# Fitting a nanobody to a sheet of small side chains

How does a binder grip a surface with so few handles? This site on the curlin-associated protein from Ancylobacter consists mostly of strands, where greasy valines and leucines sit among small polar residues. Covering it displaces water from both, and buried polar groups need new hydrogen-bond partners.

Every structure and effect on binding here comes from computation, not experiment.

Target: MSLRSSLCAVALILATASTAYAENNRGSVSQSGSRNSGSIGQVGRGNSADMAQLGRGHSALSLQVGADNVVNIAQRNKKNTAGVVQSGWGNWAKVQQFGLKNNVSVSQTGRANRTRIVQMGEANVAVIDQSGWVNLAQVFQLGTGSQVVNNQTGHHNVLVAVQR

Starting nanobody: QVQLVESGGGVVQAGGSLRLSCAASGSISTYHVMAWYRQAPGNVRRLVAAINLRDGSANYEDSVRGRFTISRDNAENTVSLQMNSLKPEDTAIYYCNVYVYNSKDKGLSQSWGQGTQVTVSS

Modelled complex:
């Protein structure tokens, strides 16, 4: 229904609509600047997605399937790319890209997986895949051209990566 | 790159059933999530159902819950949408979608099928 269209400048429009008493999904996209693209998909119940794109040429994609998943993506400066897919229950992701041409991919499958990624520098890449429950990943990339690829399978696995 | 081909669309009377199928070029056991979207005339494309390809769990938009069932067949490398108790408002082009990590591009991306028309007559 056209009444549910976002004012976001996106090539692919995904509905964030939910019924007032059945779904309770929440999605918000804030775009300031030029050539920013954001896409939120939600199916299930109680999912929360927030995107903030400030600057130019950013790309953000999120998909939440299930219940009570939370994603927050913040992009500043230029040309940062973020993709987050959460499938399951109670997964949490926060992505902050404050530099130039940084790339993040997060996939969380299962229950209560948590990922936080901060990219302050340039051309950094973080790829986090969590499958299972109660896995934790924290990635801080402050330099140029750093790369983290991490796969956590099982439960209560912990990654902390700081790259300068 | 992943190619998706939908089939099974058609014209059916209200109350009838249809089964859509989506064949994938790569092994679906390596994907994260596959989904069906639909786009009615003059409207935006909306997410209808999704299946987690790691644990098989499914989720549905409220308007189709209880009437539609998404399932996978690893042997046939397909994801299907069984649509029962169809209503005129289910009339739309239905698209299969996959979210895939692409190691070359270092990112999650979407791939779409061409779509298959479903028309429910009253």
């Amino acid at each position: 229904m056209s009444l549910r269209s976002s004012l976001c400048a996106v090539a692919l429009i995904l509905a964030t609509a939910s019924t007032a008493y059945a779904e309770n999904n929440r999605g918000s996209v804030s775009q300031s600047g030029s050539r920013n693209s954001g896409s939120i998909g939600q199916v299930g119940r109680g999912n929360s997605a927030d995107m903030a794109q400030l600057g130019r040429g950013h790309s953000a994609l999120s998909l939440q399937v299930g219940a009570d998943n939370v994603v927050n993506i913040a992009q500043r400066n230029k040309k940062n790319t973020a993709g987050v897919v959460q499938s399951g229950w109670g997964n949490w992701a926060k992505v902050q890209q404050f530099g130039l041409k940084n790339n993040v991919s997060v996939s969380q499958t299962g229950r209560a997986n948590r990922t936080r990624i901060v990219q302050m520098g340039e051309a950094n890449v973080a790829v986090i895949d969590q499958s299972g429950w109660v896995n934790l990943a924290q990635v801080f990339q402050l330099g140029t051209g750093s790369q983290v690829v991490n796969n956590q399978t099982g439960h209560h696995n912990v990654l902390v990566a700081v790259q300068r | 790159q992943v190619q998706l081909v939908e089939s099974g669309g058609g014209v059916v009377q209200a109350g009838g059933s249809l089964r859509l199928s989506c064949a994938a070029s790569g092994s679906i056991s390596t994907y994260h999530v596959m989904a069906w979207y639909r786009q009615a005339p003059g409207n935006v494309r909306r997410l209808v159902a999704a299946i987690n390809l790691r644990d098989g769990s499914a989720n549905y938009e409220d308007s189709v819950r209880g009437r539609f069932t998404i399932s996978r067949d690893n042997a046939e490398n397909t994801v299907s949408l069984q649509m029962n108790s169809l209503k005129p408002e289910d009339t739309a082009i239905y698209y299969c979608n996959v979210y895939v990590y692409n190691s070359k591009d270092k990112g999650l991306s979407q791939s779409w099928g061409q779509g298959t028309q479903v028309t429910v007559s009253s």

Numbering runs sequentially along each chain, without an antibody scheme. Target residues are labelled as such; all others belong to the binder, whose recognition loops are CDR1, CDR2 and CDR3. Each candidate is built from and compared with the incumbent, the best design so far.

## Candidate 1

Problem: CDR3 takes D to T at position 105 and L to F at position 108. D105 grazes target N103, while L108 rests on target G83, V84 and V85 and makes a backbone hydrogen bond to target S105. On a budget reserved for better binders, does this pair qualify?

Solution: It qualifies; predicted binding rises sharply, making this the incumbent. T105 and K106 gain backbone hydrogen bonds to target N103, and F108 covers target G83, V85 and S105. K106 also reaches target V127, and Q110 hydrogen-bonds to target S39. The loop probably sits more snugly, though neither substitution can claim sole credit.

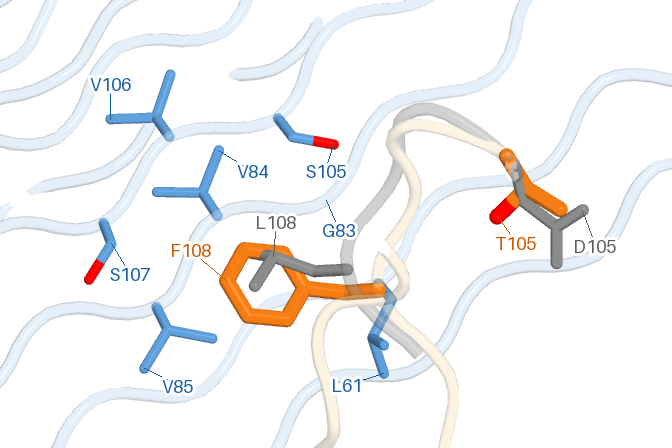
L to F at position 108 and D to T at position 105, with old side chains gray, new ones orange, and target residues including G83, V85 and S105 blue. Dashes in these pictures mark polar contacts in a single prediction; the description keeps to bonds found in a majority of the models.

## Candidate 2

Problem: D55 brushes target T109, and Y99 lies against target L61 and L63. What is the net effect of D to E at position 55 with Y to G at position 99?

Solution: A large net loss in predicted binding, with no reliable pose. Glycine leaves nothing to cover the leucines, a plausible cause, although the glutamate may contribute.

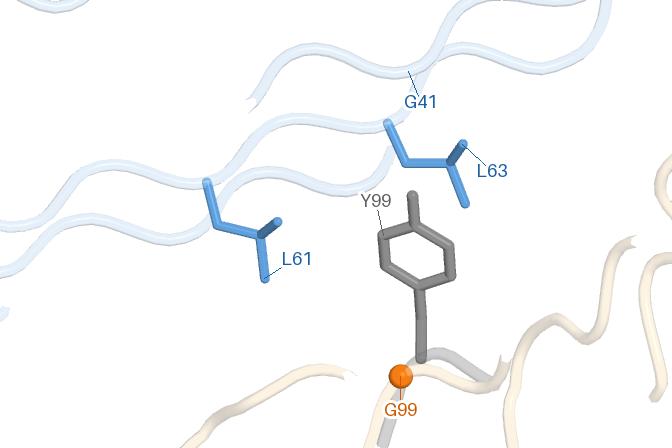
Y to G at position 99, overlaid on the earlier pose beside target G41, L61 and L63.

## Candidate 3

Problem: N59 skims target V43, G44, V65 and G66, while Y101 presses on target S105 and V127. N to L at position 59 with Y to N at position 101: keep or toss?

Solution: Toss; computed binding worsens greatly, and the binder's placement becomes uncertain. Asparagine may be too small to replace the ring, but the two effects cannot be separated.

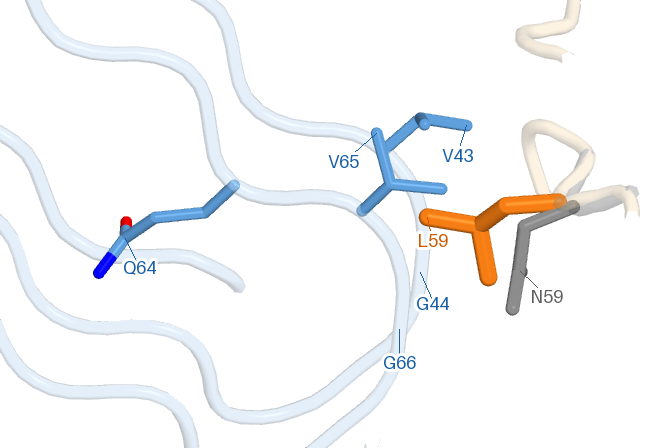
N to L at position 59, overlaid on the earlier pose near target V43 and V65.

## Candidate 4

Problem: D55 and S109 only graze target T109 and L61, respectively. Judge D to N at position 55 with S to R at position 109: does binding drop?

Solution: Yes, it is predicted to drop steeply. N55 still grazes target T109, and R109 finds no lasting partner. These contacts do not explain so large a loss.

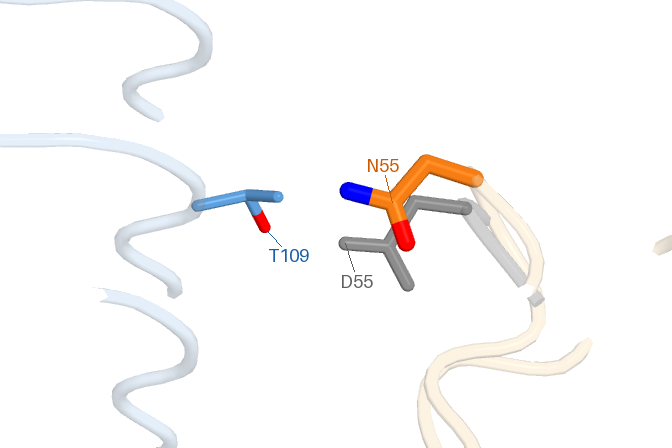
D to N at position 55 beside target T109.

## Candidate 5

Problem: This candidate combines H to R at position 32, R to K at position 54, Y to I at position 101 and T to E at position 105. H32 brushes target S107, R54 bonds with target S107 and D129, Y101 covers target S105 and V127, and T105 hydrogen-bonds to target N103. Should it get priority?

Solution: No; expected binding falls. The pose shifts, with R32 and K54 forming salt bridges to target D129 and I101 meeting target V85 and S107. E105 has no stable contact, and K106 loses its backbone hydrogen bonds and its contact with target V127. Loosening CDR3 probably outweighs the gains.

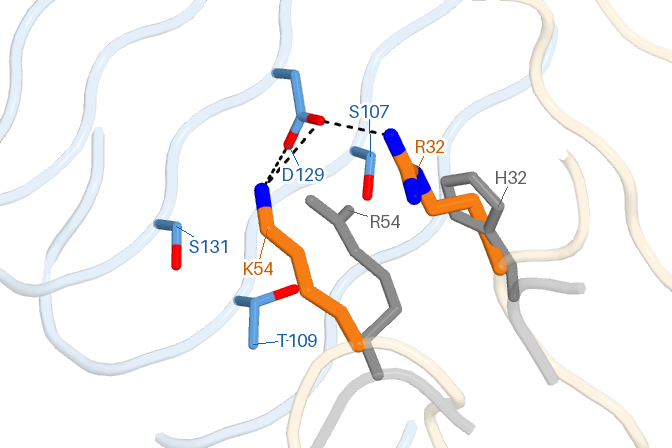
R to K at position 54 and H to R at position 32 near target S107 and D129.

## Candidate 6

Problem: D55, in CDR2, makes only glancing contact with target T109. Does D to L at position 55 earn a place in the budget?

Solution: It doesn't; modelled binding goes far down, even though L55 settles against target T109. The contacts offer no explanation. Perhaps aspartate's charge helps organize the loop beside R54.

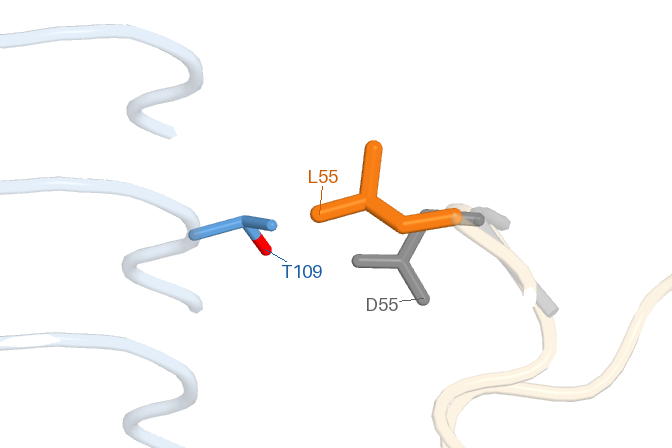
D to L at position 55 beside target T109.

## Candidate 7

Problem: G107, in CDR3, scarcely reaches target S105. What is the net effect of G to R at position 107?

Solution: A net gain in predicted binding, and a new incumbent. R107 lies against target T81 and N103. Both are uncharged, so the benefit likely comes from a long side chain covering surface that glycine cannot reach.

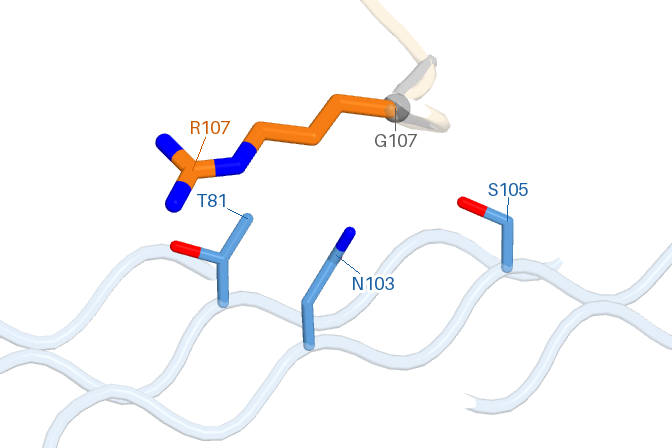
G to R at position 107 with target T81, N103 and S105.

## Candidate 8

Problem: K106 stretches over target V125, V127, Q147 and V149, with backbone hydrogen bonds to target N103 and S105. F108 covers target G83, V85, S105 and S107. K to L at position 106 with F to L at position 108: keep or toss?

Solution: Toss; predicted binding is much worse. L106 keeps the backbone bonds but misses target V127 and V149, while L108 resumes its original contacts. Despite gains elsewhere, T105 and Q110 lose their hydrogen bonds. Shorter reach at position 106 is a reasonable suspect.

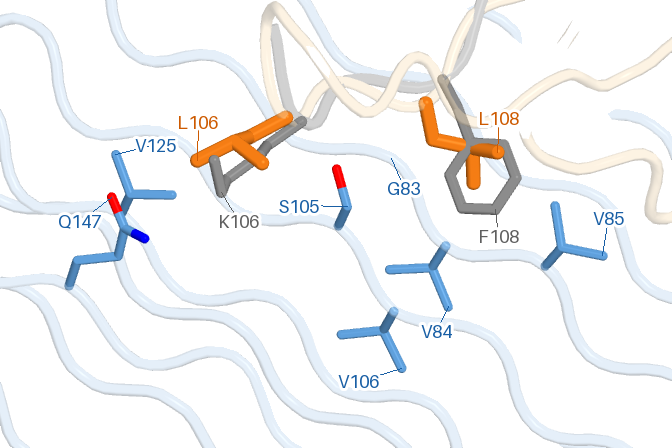
K to L at position 106 and F to L at position 108 near target V85, S105, V125 and Q147.

## Candidate 9

Problem: Y99 covers target L61 and L63, and K106 spans the patch around target V127. Judge Y to N at position 99 with K to S at position 106: does binding drop?

Solution: Yes, computed binding plunges, and no dependable pose emerges. Both replacements are short and polar, probably poor covers for these greasy patches.

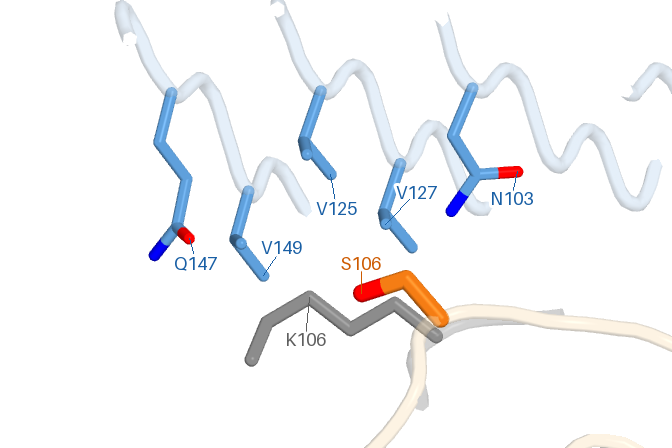
K to S at position 106, overlaid on the earlier pose near target V125, V127 and V149.

## Candidate 10

Problem: K106 pairs backbone hydrogen bonds with packing against target V125, V127, Q147 and V149. Should K to G at position 106 get priority?

Solution: No; expected binding falls heavily. G106 retains the backbone bonds to target N103 and S105, but the packing disappears, and R54, D62 and T105 lose polar contacts. This lone substitution shows that the side chain matters, probably because lysine's hydrocarbon stem suits the valines.

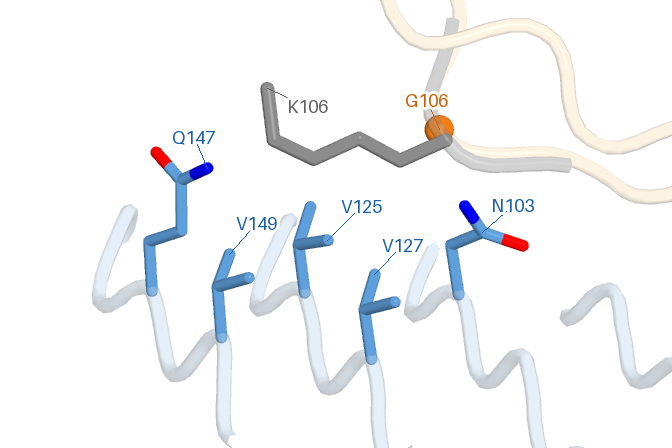
K to G at position 106 with target N103, V125, V127, Q147 and V149.

## Candidate 11

Problem: The substitutions are H to K at position 32, N to S at position 52, K to R at position 104 and F to L at position 108. H32 grazes target S107, N52 hydrogen-bonds to target S87, K104 has no regular partner, and F108 covers the area around target V85. Does this set merit the budget?

Solution: It does; predicted binding goes up, and it becomes the incumbent. K32 leans on target S107 and forms a salt bridge with target D129. L108 regains its backbone bond to target S105, S52 makes only light contact, R104 stays free, and T105 loses its bond to target N103. The new charge pair may help, but its effect is not isolated.

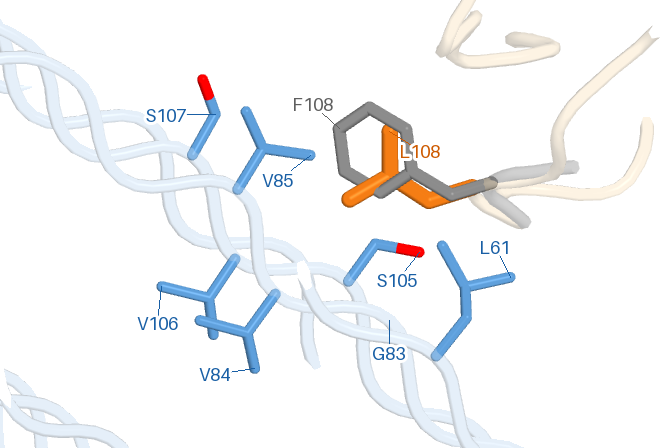
F to L at position 108 near target G83, V85 and S105.

## Candidate 12

Problem: Neither V100 nor S103 in CDR3 consistently touches the target. What is the net effect of V to F at position 100 with S to Y at position 103?

Solution: Essentially none is predicted, so the incumbent stays. Neither ring engages the target, and D62 loses a backbone hydrogen bond to target E23. Bulk without a partner seems to add little.

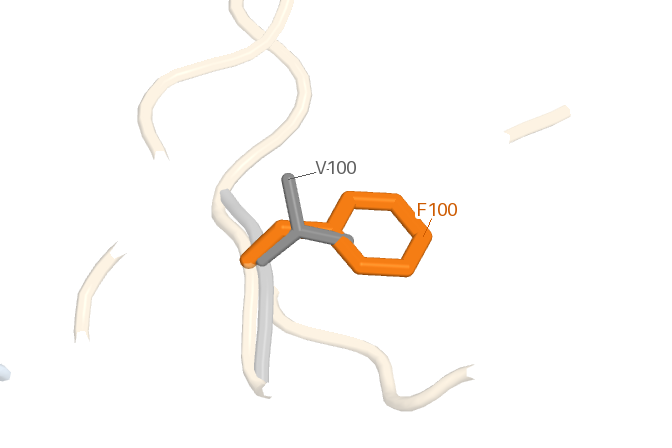
V to F at position 100, with no target residue near enough to draw.

## Candidate 13

Problem: V33 touches target L63, S52 skims target S87 and T109, Y99 covers target L61, L63 and V85, and Y101 meets target S105 and V127. V to T at position 33, S to R at position 52, Y to R at position 99 and Y to H at position 101: keep or toss?

Solution: Toss; modelled binding worsens severely, without a trustworthy pose. Added polarity and charge over the target's leucines may be responsible.

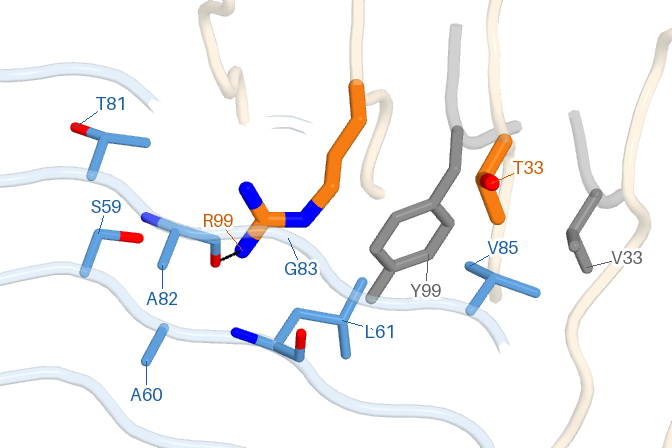
Y to R at position 99 and V to T at position 33, with target L61, G83 and V85.

## Candidate 14

Problem: K32 pairs with target D129, D55 rests on target T109, Y99 covers the target's leucine patch, and S109 brushes target L61. Judge K to R at position 32, D to R at position 55, Y to M at position 99 and S to P at position 109: does binding drop?

Solution: Yes, drastically in the prediction, which leaves the pose unresolved. Charge reversal at position 55 or proline's constraint on CDR3 could be at fault, though no single cause is established.

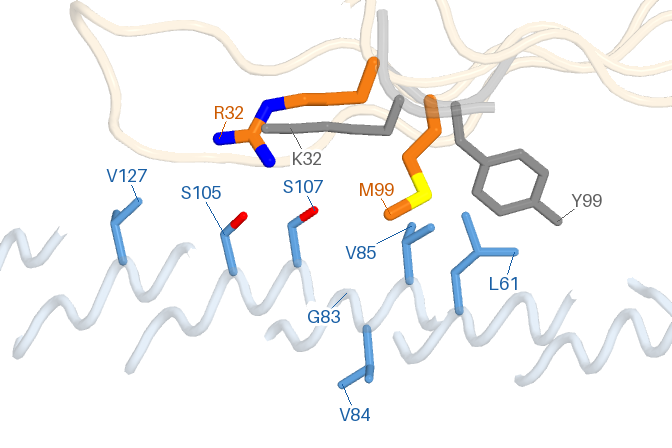
Y to M at position 99 and K to R at position 32, with target L61, V85 and S107.

## Candidate 15

Problem: A50 sits against target V65, Y99 and L108 flank target V85, and Q110 skims target S39 and L61. Should we prioritize A to K at position 50, Y to T at position 99, L to V at position 108 and Q to R at position 110?

Solution: No; expected binding falls a long way, and no convincing pose appears. Lysine may crowd alanine's spot, while smaller residues at positions 99 and 108 may leave greasy surface uncovered.

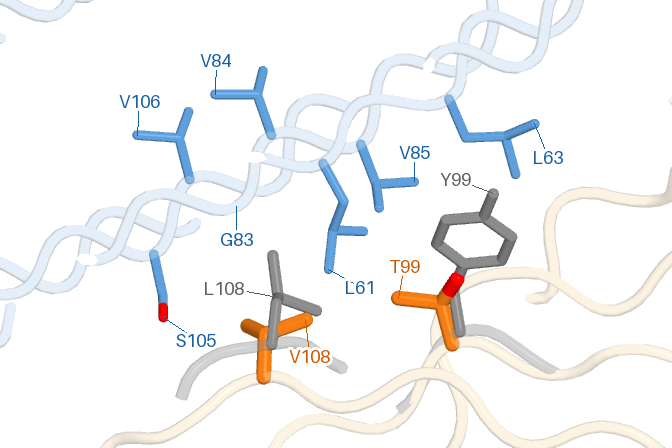
L to V at position 108 and Y to T at position 99, overlaid on the earlier pose near target L61, L63 and V85.

## Candidate 16

Problem: Y99 lies across target L61, L63 and V85. With budget only for improvements, does Y to I at position 99 qualify?

Solution: It doesn't; predicted binding is about flat, and the incumbent stands. I99 covers the same residues, although L108 loses touch with target V85. Hydrophobic packing here apparently needs neither tyrosine's ring nor its hydroxyl.

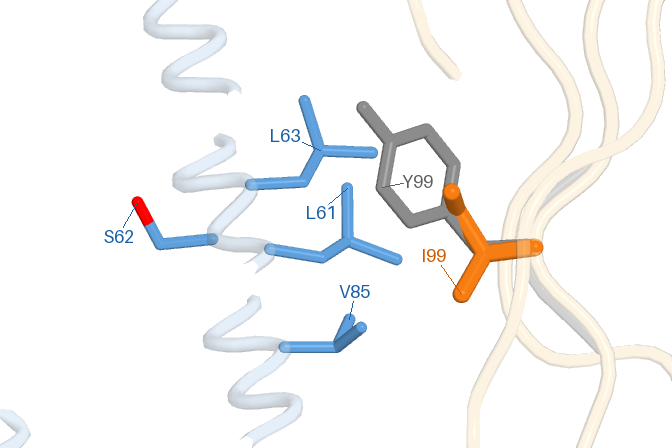
Y to I at position 99 with target L61, L63 and V85.

## What this target wants

Candidate 11 is the best overall, predicted to bind far better than the start. It carries H to K at position 32, N to S at position 52, K to R at position 104, D to T at position 105 and G to R at position 107, with leucine restored at position 108.

Final design: QVQLVESGGGVVQAGGSLRLSCAASGSISTYKVMAWYRQAPGNVRRLVAAISLRDGSANYEDSVRGRFTISRDNAENTVSLQMNSLKPEDTAIYYCNVYVYNSRTKRLSQSWGQGTQVTVSS

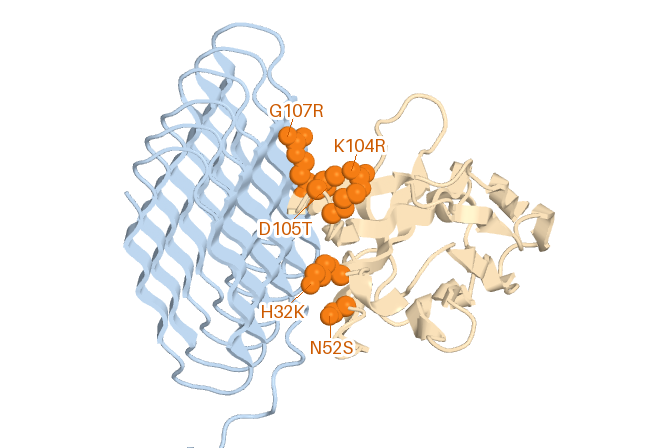
The final complex, with the target pale blue, the binder pale orange, and side chains that differ from the start as orange spheres.

The predictions favor a CDR3 that makes backbone hydrogen bonds to target N103 and S105 while covering the greasy surface nearby. That means long-stemmed lysine at position 106, tyrosine or isoleucine at 99, and leucine or phenylalanine at 108. Arginine at 107 extends the contact, and Y101 looks worth keeping, though it is never changed alone.

Outside CDR3, the favored design sets positive K32 and R54 against target D129, retains D55, and places nonpolar V33, L47 and A50 on target L63, V43 and V65, respectively.

The predictions argue against shortening K106 or replacing D55, and against combinations that put glycine or a polar or charged residue such as asparagine, threonine or arginine at position 99. Extra bulk that never reaches the target brings no expected gain.